# Nanobody variants against Anaerovibrio precorrin-2 dehydrogenase

The starting design was a 120-residue nanobody (VHH) that could not be placed reliably on its target, precorrin-2 dehydrogenase from Anaerovibrio. All structures described here, and every gain, loss or lack of change in binding, were computed rather than measured.

Target sequence: MGAAMYPINMRLEGQAAAVVGGGSVAYRKIKHLVAEKATVVVVAPRVLPEIEELMASGRVIWQKSTHEEFRWRYGAFRLVFAATDDFAANAEVCRQARAAGALVNSATEPKDCDFFVPAVIRQGELEMTVATGGSSPAFARLVKADMEKRYHPGVGEFLEWLGTARKELLKTVEGTQRRQKLWRQAMKQEIMDLILQGRMEQAKDEVRKEISGAGAESSDSTGGDQGKI

Starting design: EVQLLESGGGLVQPGGSLRLSCAASGFTFNDLYMSWVRQAPGKGPEWVSAIIVKVDVTDYADSVKGRFTISRDNSKNTLYLQMNSLRAEDTAVYYCAKSNYMNSPEYLYRGQGTLVTVSS

In silico complex, binder last:
């Protein structure tokens, strides 16, 4: 892997993607795209029953044709996956789709790809990705499993609570810079240690103390306690 | 409840134009693949045109390409079919449909249709 990769989070809701192929590789791509709320056009003369089931989501449209019969309209698709087991078909799909303005991924040739999909760990709104630059997919899977154990589902629940607490702080503490300072002070390693140990209520209490203590500072219009979460 | 109501059909001379409308209700219009399907007397249904509404991707049957234009107005939840250079073979009942299939007359829901007659 000689080229540098730039990590991004791409918004796919409101965007169309295409998947060329109707087999198991295609199925996994389609399933992922649907989970990210993309509109997906599947181009294949035949598809697995599992792909037909995904059509019930209202996000999958099946073009019953070969890739040779399919017309690539300029600007129609954000992402295109060439997901057949045919190297030549995948190469032609990538060429045509890129010429039509899409970013392309090939199941069979890394050199044809404009992007790669890394291993993803998701706990609620917390998202982490693992990429090894192509050196070891197996090692990426190992790292993912290790991180999933460490960052258990409770972490996602705590993050959801933090979102609620942040909304309440917006109501009680003025000034973006002041609020940011409070959050930096509250987010200590002690909080992380408690969360990873499953002590969610204690972690919340510690955050409340840091925010409430700072929120009790005098402001222009008050001389007393003004913060709680 | 899903409802699709077509209008705008009528009698027109060859070479003329018509604009069909389809008022939709009971679903989120912008999340859907919408199509026009027609059925001529004594024939099976024929896919005419479609749009992936959310991303504004359109397609047309070869028989109507260049003459027909599909469009939509999301604020009115309405789908349109502008038909120009009409020919006698365009005579049919035209249906607005919600579908999961491109280039196919298959549908999940369909309206009652509007008749277009192209005759001298």
């Amino acid at each position: 892997m000689g080229a540098a990769m730039y990590p991004i989070n791409m918004r796919l809701e409101g965007q169309a993607a295409a998947v060329v192929g109707g087999g198991s590789v295609a199925y996994r791509k389609i399933k992922h795209l649907v989970a990210e709320k993309a509109t997906v056009v599947v181009v294949a003369p035949r598809v697995l029953p599992e792909i037909e089931e995904l059509m019930a989501s209202g996000r999958v449209i099946w073009q019953k044709s070969t890739h040779e019969e399919f017309r690539w309209r300029y600007g129609a698709f954000r992402l295109v996956f060439a997901a057949t087991d045919d190297f030549a078909a995948n190469a032609e799909v990538c060429r045509q789709a890129r010429a039509a303005g899409a970013l392309v991924n090939s199941a069979t040739e890394p050199k044809d790809c404009d992007f790669f999909v890394p291993a993803v760990i998701r706990q609620g709104e917390l998202e982490m990705t693992v990429a090894t630059g192509g050196s070891s997919p197996a090692f990426a899977r190992l790292v993912k499993a290790d991180m999933e154990k460490r960052y258990h589902p409770g972490v996602g629940e705590f993050l959801e609570w933090l979102g609620t607490a942040r909304k309440e702080l917006l109501k009680t503490v003025e000034g973006t810079q002041r609020r940011q300072k409070l959050w930096r002070q509250a987010m200590k390693q002690e909080i992380m240690d408690l969360i990873l140990q499953g002590r969610m209520e204690q972690a919340k209490d510690e955050v409340r103390k840091e925010i409430s203590g700072a929120g009790a500072e005098s402001s222009d219009s008050t001389g007393g306690d003004q913060g709680k979460i | 409840e899903v409802q699709l109501l077509e209008s705008g059909g009528g009698l027109v001379q060859p070479g003329g134009s018509l604009r069909l409308s389809c008022a939709a209700s009971g679903f989120t219009f912008n999340d859907l693949y919408m199509s026009w399907v027609r059925q001529a007397p004594g024939k099976g249904p024929e896919w005419v045109s479609a749009i992936i509404v959310k991303v504004d991707v359109t397609d047309y049957a070869d028989s109507v390409k260049g003459r027909f234009t599909i469009s939509r107005d999301n604020s009115k939840n309405t789908l349109y079919l502008q038909m120009n250079s009409l020919r006698a073979e365009d005579t049919a009942v035209y249906y607005c449909a919600k579908s999961n299939y491109m280039n196919s007359p298959e549908y999940l829901y369909r309206g009652q249709g509007t008749l277009v007659t192209v005759s001298s």

Residues are numbered sequentially along each chain, not by an antibody scheme. All mutations were in the binder, and each variant was built from and compared with the working design, the best up to that point.

## The three CDR loops

Tyr101→Arg replaced a CDR3 aromatic residue whose contacts, like all those of the starting design, were unknown. The mutation lowered predicted affinity. The binder's placement remained uncertain, so no contact explained the loss.

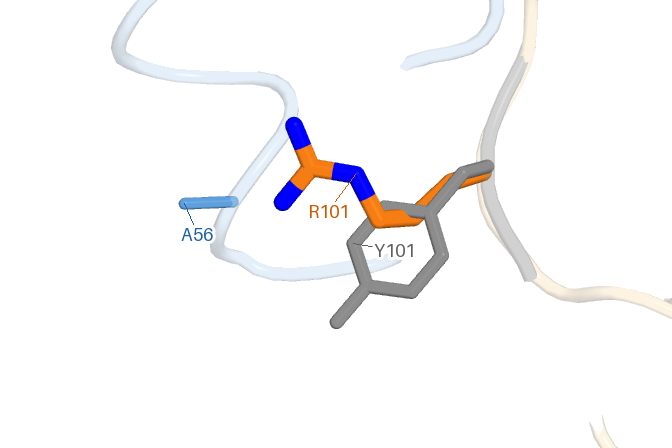
Tyr101→Arg near target Ala56, with the old binder laid onto the new pose, the old side chain gray, the new one orange and the target blue. Only one of the repeated predictions is pictured each time, with dashes for its possible hydrogen bonds; a bond that most other predictions lack is treated as absent in the text.

Asn100→Ser/Tyr101→Arg combined that arginine with a shorter polar neighbour. For this variant, the interface was predicted to bind worse. No dependable pose emerged to show what the serine contributed.

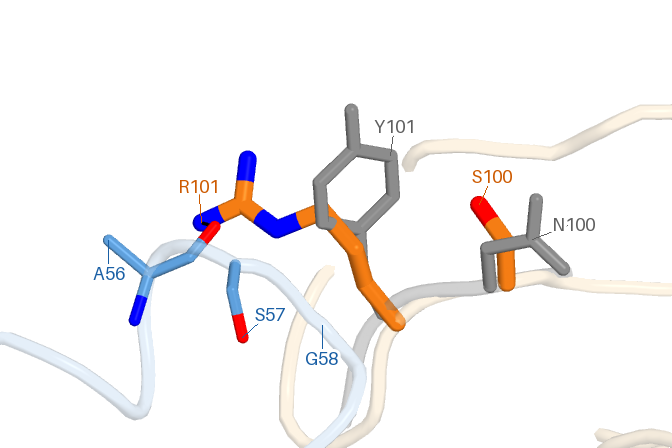
Asn100→Ser/Tyr101→Arg near target Ala56, Ser57 and Gly58, with the old binder laid onto the new pose.

Tyr33→Ile/Thr58→Asp put a branched aliphatic residue in CDR1 and a negative charge in CDR2. The result was poorer predicted binding. Neither residue had identifiable partners, and their effects could not be separated.

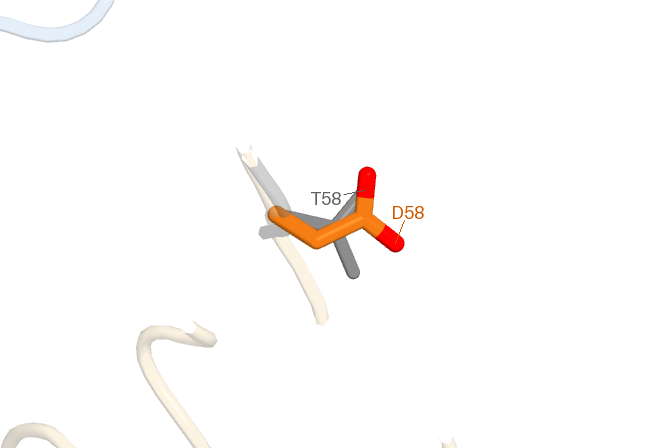
Thr58→Asp, with the old binder laid onto the new pose and no target residue near enough to draw.

Asp59→Trp/Asn100→Met exchanged polar residues in CDR2 and CDR3 for larger, hydrophobic ones. Together they reduced computed affinity. The added nonpolar surface did not settle the binder onto a defined site.

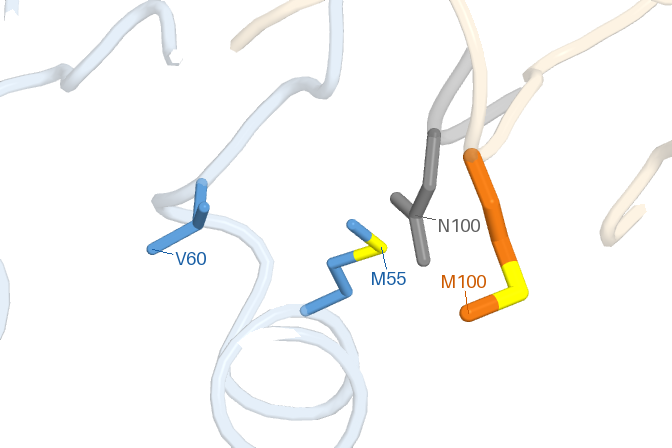
Asn100→Met with target Met55 and Val60.

Tyr33→Arg replaced the CDR1 ring with a long, positively charged side chain. This variant was expected to bind less well. Its orientation was too uncertain to suggest why.

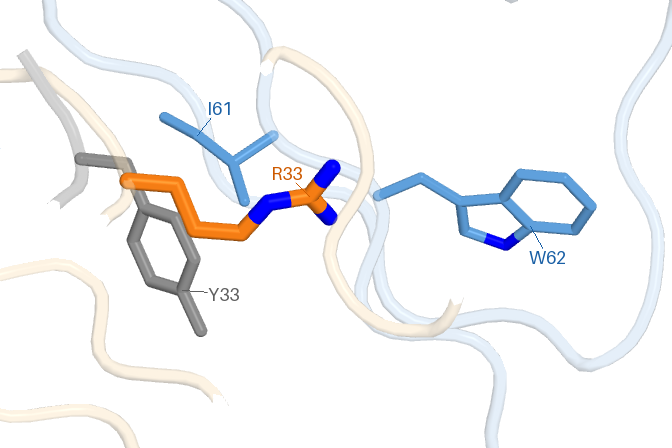
Tyr33→Arg with target Ile61 and Trp62.

Ile52→Pro/Asn100→Asp introduced a proline into CDR2 and an acid into CDR3. The net effect was weaker modelled binding, again without a trustworthy pose. Proline restricts the backbone and might have distorted CDR2, but it was not tested alone.

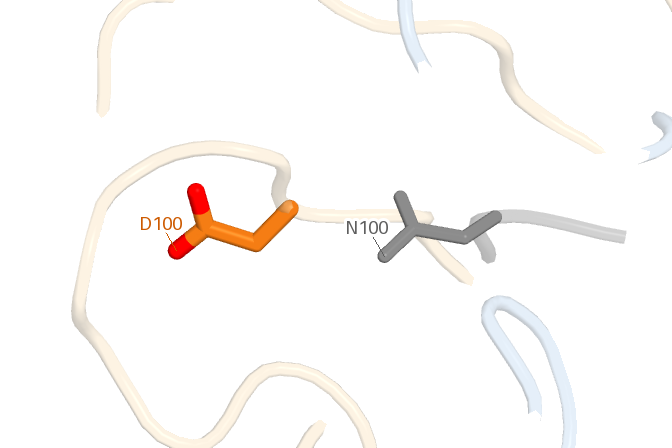
Asn100→Asp, with the old binder laid onto the new pose and no target residue within drawing range.

Tyr33→Val, also made in the starting design, substituted a small branched side chain for the CDR1 ring. It raised predicted affinity, and the variant became the working design. The binder now took a defined position, with Val33 against Ile61 in a target strand. A compact hydrophobic group probably fitted there better than tyrosine or arginine. The similar isoleucine had been tried only with Thr58→Asp, so either its extra carbon or the accompanying mutation could have caused that earlier loss.

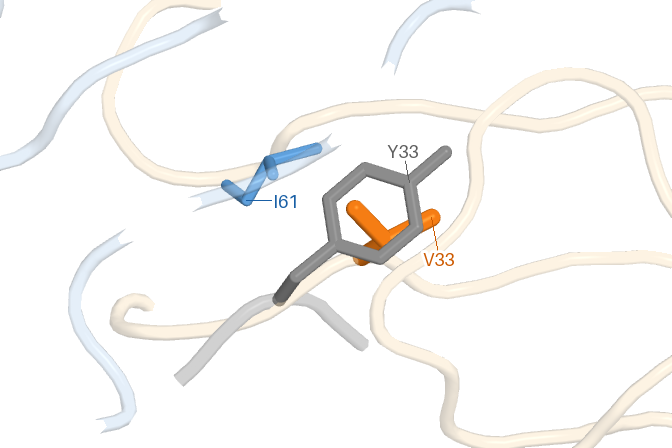
Tyr33→Val with target Ile61.

## CDR2 and CDR3 along the target's strands and loops

Asp56→Ile/Met102→Phe altered both loops. In CDR2, Asp56 had rested against target Arg73, forming a salt bridge and a backbone hydrogen bond with it. In CDR3, Met102 had shared a backbone hydrogen bond with target Trp62 and lain against target Gln63. The variant was predicted to bind far worse, and it no longer had a reliable pose. Loss of the charge pair, crowding by the rigid phenyl ring, or both may have been responsible.

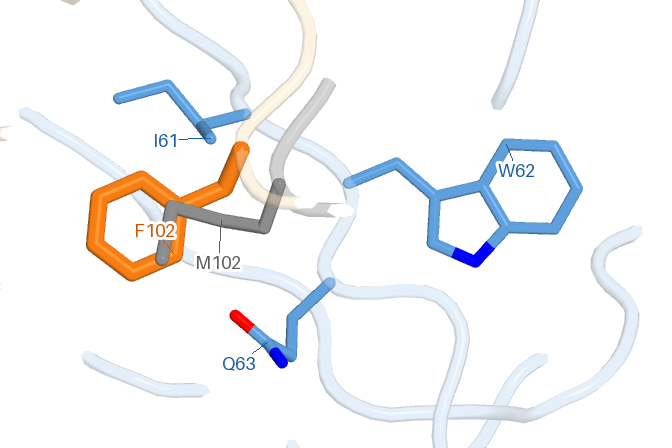
Met102→Phe with target Ile61, Trp62 and Gln63.

Val55→Ala/Asn103→Gly trimmed two side chains. Val55 had touched target Ala16 and Ala76, while Asn103 had contacted target Lys64 and hydrogen-bonded to its backbone. The outcome was much poorer predicted binding. The binder's position became uncertain, plausibly because the smaller residues could not maintain those contacts.

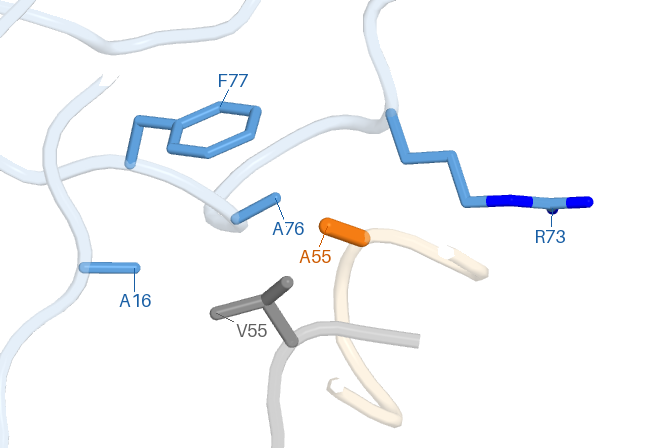
Val55→Ala with target Ala16, Arg73, Ala76 and Phe77.

Ser104→Ala removed a hydroxyl from a CDR3 residue that only grazed target Lys64. It left computed affinity essentially unchanged and was not retained. Ala104 made no persistent contact, suggesting that this position lay at the margin of the interface.

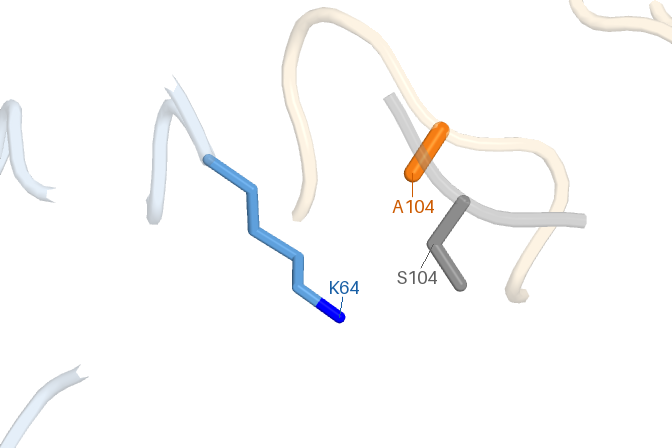
Ser104→Ala with target Lys64.

Asp56→Gly/Asn100→Lys changed the acid paired with target Arg73 and an asparagine that had touched target Met55 and bonded backbone to backbone with target Trp62. The modelled interface bound worse. Neither new residue held a steady contact, Met102 lost its hydrogen bond to target Trp62, and Asn103 no longer rested on target Lys64. Val55 gained contact with target Thr39, but binder Lys65 came near the similarly charged target Arg71. These scattered changes suggested that the whole binder had shifted.

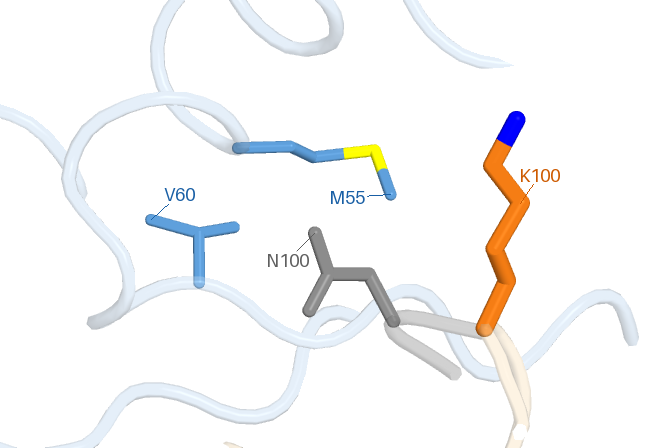
Asn100→Lys with target Met55 and Val60.

Asn103→Gly alone removed the side chain that had engaged target Lys64 and its backbone. The result was a large loss of predicted binding, with no dependable placement. This mutation was therefore damaging even without Val55→Ala. The asparagine amide probably anchored CDR3, and glycine may also have loosened the loop.

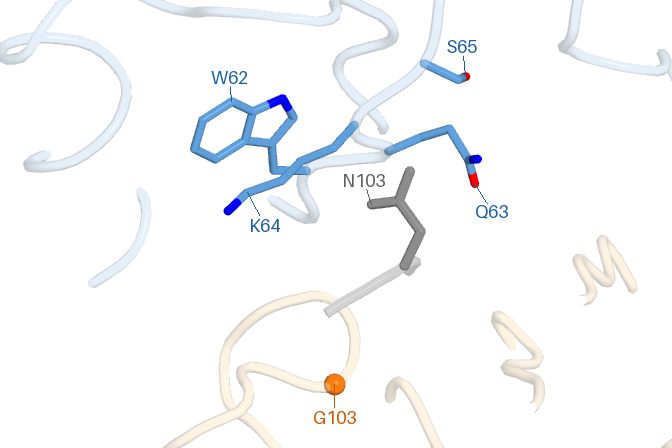
Asn103→Gly with target Trp62, Gln63, Lys64 and Ser65, the variant laid onto the earlier design's pose.

## CDR3 beside the target helix, and the neighbouring loops

Tyr101→Arg was next made in the Val33 working design, where the tyrosine lay against target Met55, Trp62 and Lys64. Here it greatly raised predicted affinity and was carried forward. Arg101 kept the contacts with target Met55 and Trp62 and added a salt bridge to Glu52 in the target helix. Arginine seemed to suit the site because its long chain could cover nonpolar surface while its charged tip reached the acid. The same mutation had been unfavorable in the starting design, so the benefit probably depended on the pose obtained with Val33.

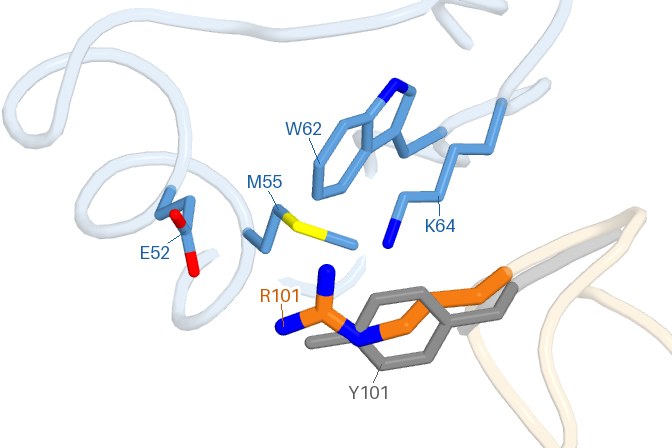
Tyr101→Arg with target Glu52, Met55, Trp62 and Lys64.

Leu32→Val/Met102→Val shortened two hydrophobic residues. Leu32 in CDR1 had contacted target Ile61, while Met102 had touched target Gln63 and by now shared backbone hydrogen bonds with target Trp62 and Lys64. The variant was predicted to bind better and became the working design. Val102 preserved those contacts, whereas Val32 only brushed target Ile61, so the contacts did not explain the gain. Valine's preference for an extended backbone may have steadied CDR3 against the strand, but neither mutation was tested separately.

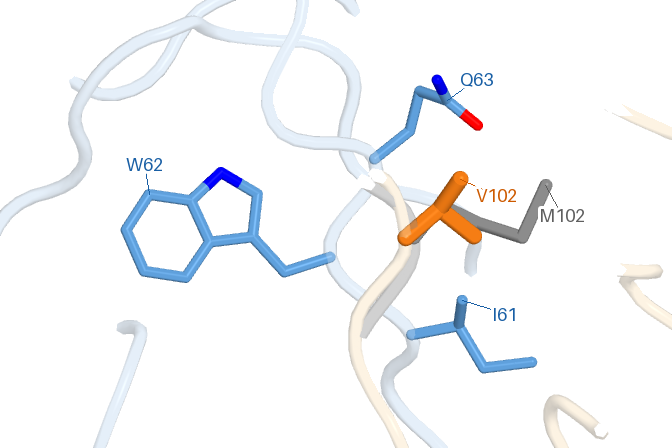
Met102→Val with target Ile61, Trp62 and Gln63.

Asp56→Gly/Arg101→Ser replaced the residues that formed salt bridges with target Arg73 and Glu52, respectively. The overall effect was poorer predicted binding. Gly56 kept only the backbone hydrogen bond to target Arg73, and Ser101 touched only target Trp62. Asp59 also lost its hydrogen bond to target Gln63, and Asn103 its packing against target Lys64. Removing both charge pairs and their associated packing was the likely cause, although each mutation's share was unknown.

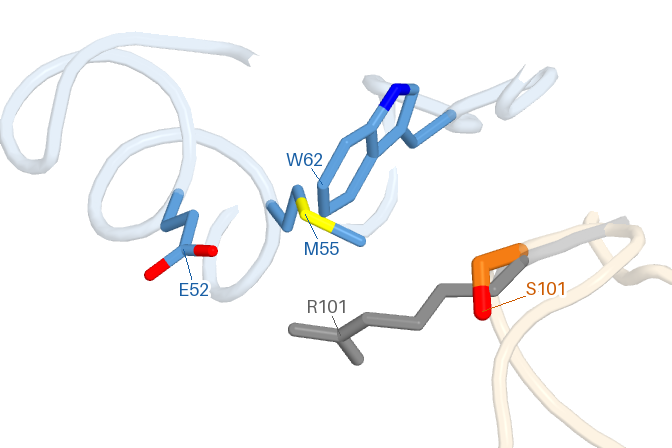
Arg101→Ser with target Glu52, Met55 and Trp62.

## The whole interface

The best design carried Leu32→Val/Tyr33→Val/Tyr101→Arg/Met102→Val. It had a confidently modelled interface and was predicted to bind far better than the starting design.

Final design: EVQLLESGGGLVQPGGSLRLSCAASGFTFNDVVMSWVRQAPGKGPEWVSAIIVKVDVTDYADSVKGRFTISRDNSKNTLYLQMNSLRAEDTAVYYCAKSNRVNSPEYLYRGQGTLVTVSS

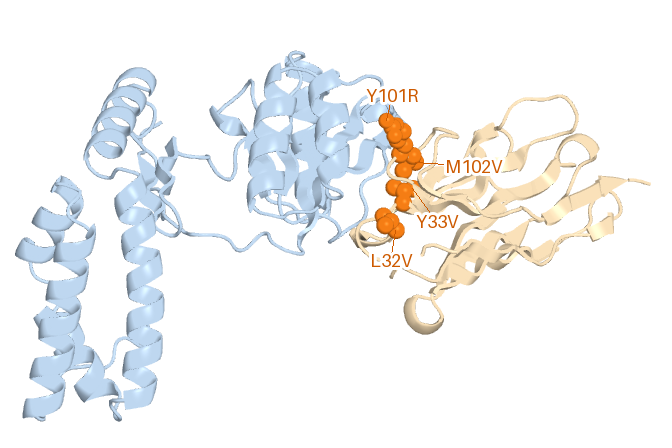
The final complex, with the target pale blue, the binder pale orange and the side chains that differ from the start as orange spheres.

The predictions favored a CDR3 running along the target strand from Trp62 to Lys64, held by backbone hydrogen bonds from binder Asn100 and Val102 and by the amide of binder Asn103. They also favored a small hydrophobic residue at binder position 33, against target Ile61. With that in place, a long, positive side chain was preferred at position 101, reaching target Glu52 while covering target Met55 and Trp62. Valines at positions 32 and 102 were favored as a pair.

In CDR2, the modelled interface paired an acid at position 56 with target Arg73. Aliphatic binder residues supplied the surrounding packing: Ile52 against target Val41 and Ile61, Val55 against target Ala76 and Phe77, and Val57 against target Phe70. Binder Lys54 hydrogen-bonded to the backbone of target Gly14, and binder Asp59 to target Gln63. No CDR2 position was mutated alone, so these individual preferences were less certain.

The predictions argued against glycine at binder position 103 and tyrosine or arginine at position 33. Every variant that replaced Asp56 or Asn100 also fared worse, though each carried a second mutation. Position 104, at the edge of the interface, accepted serine and alanine about equally.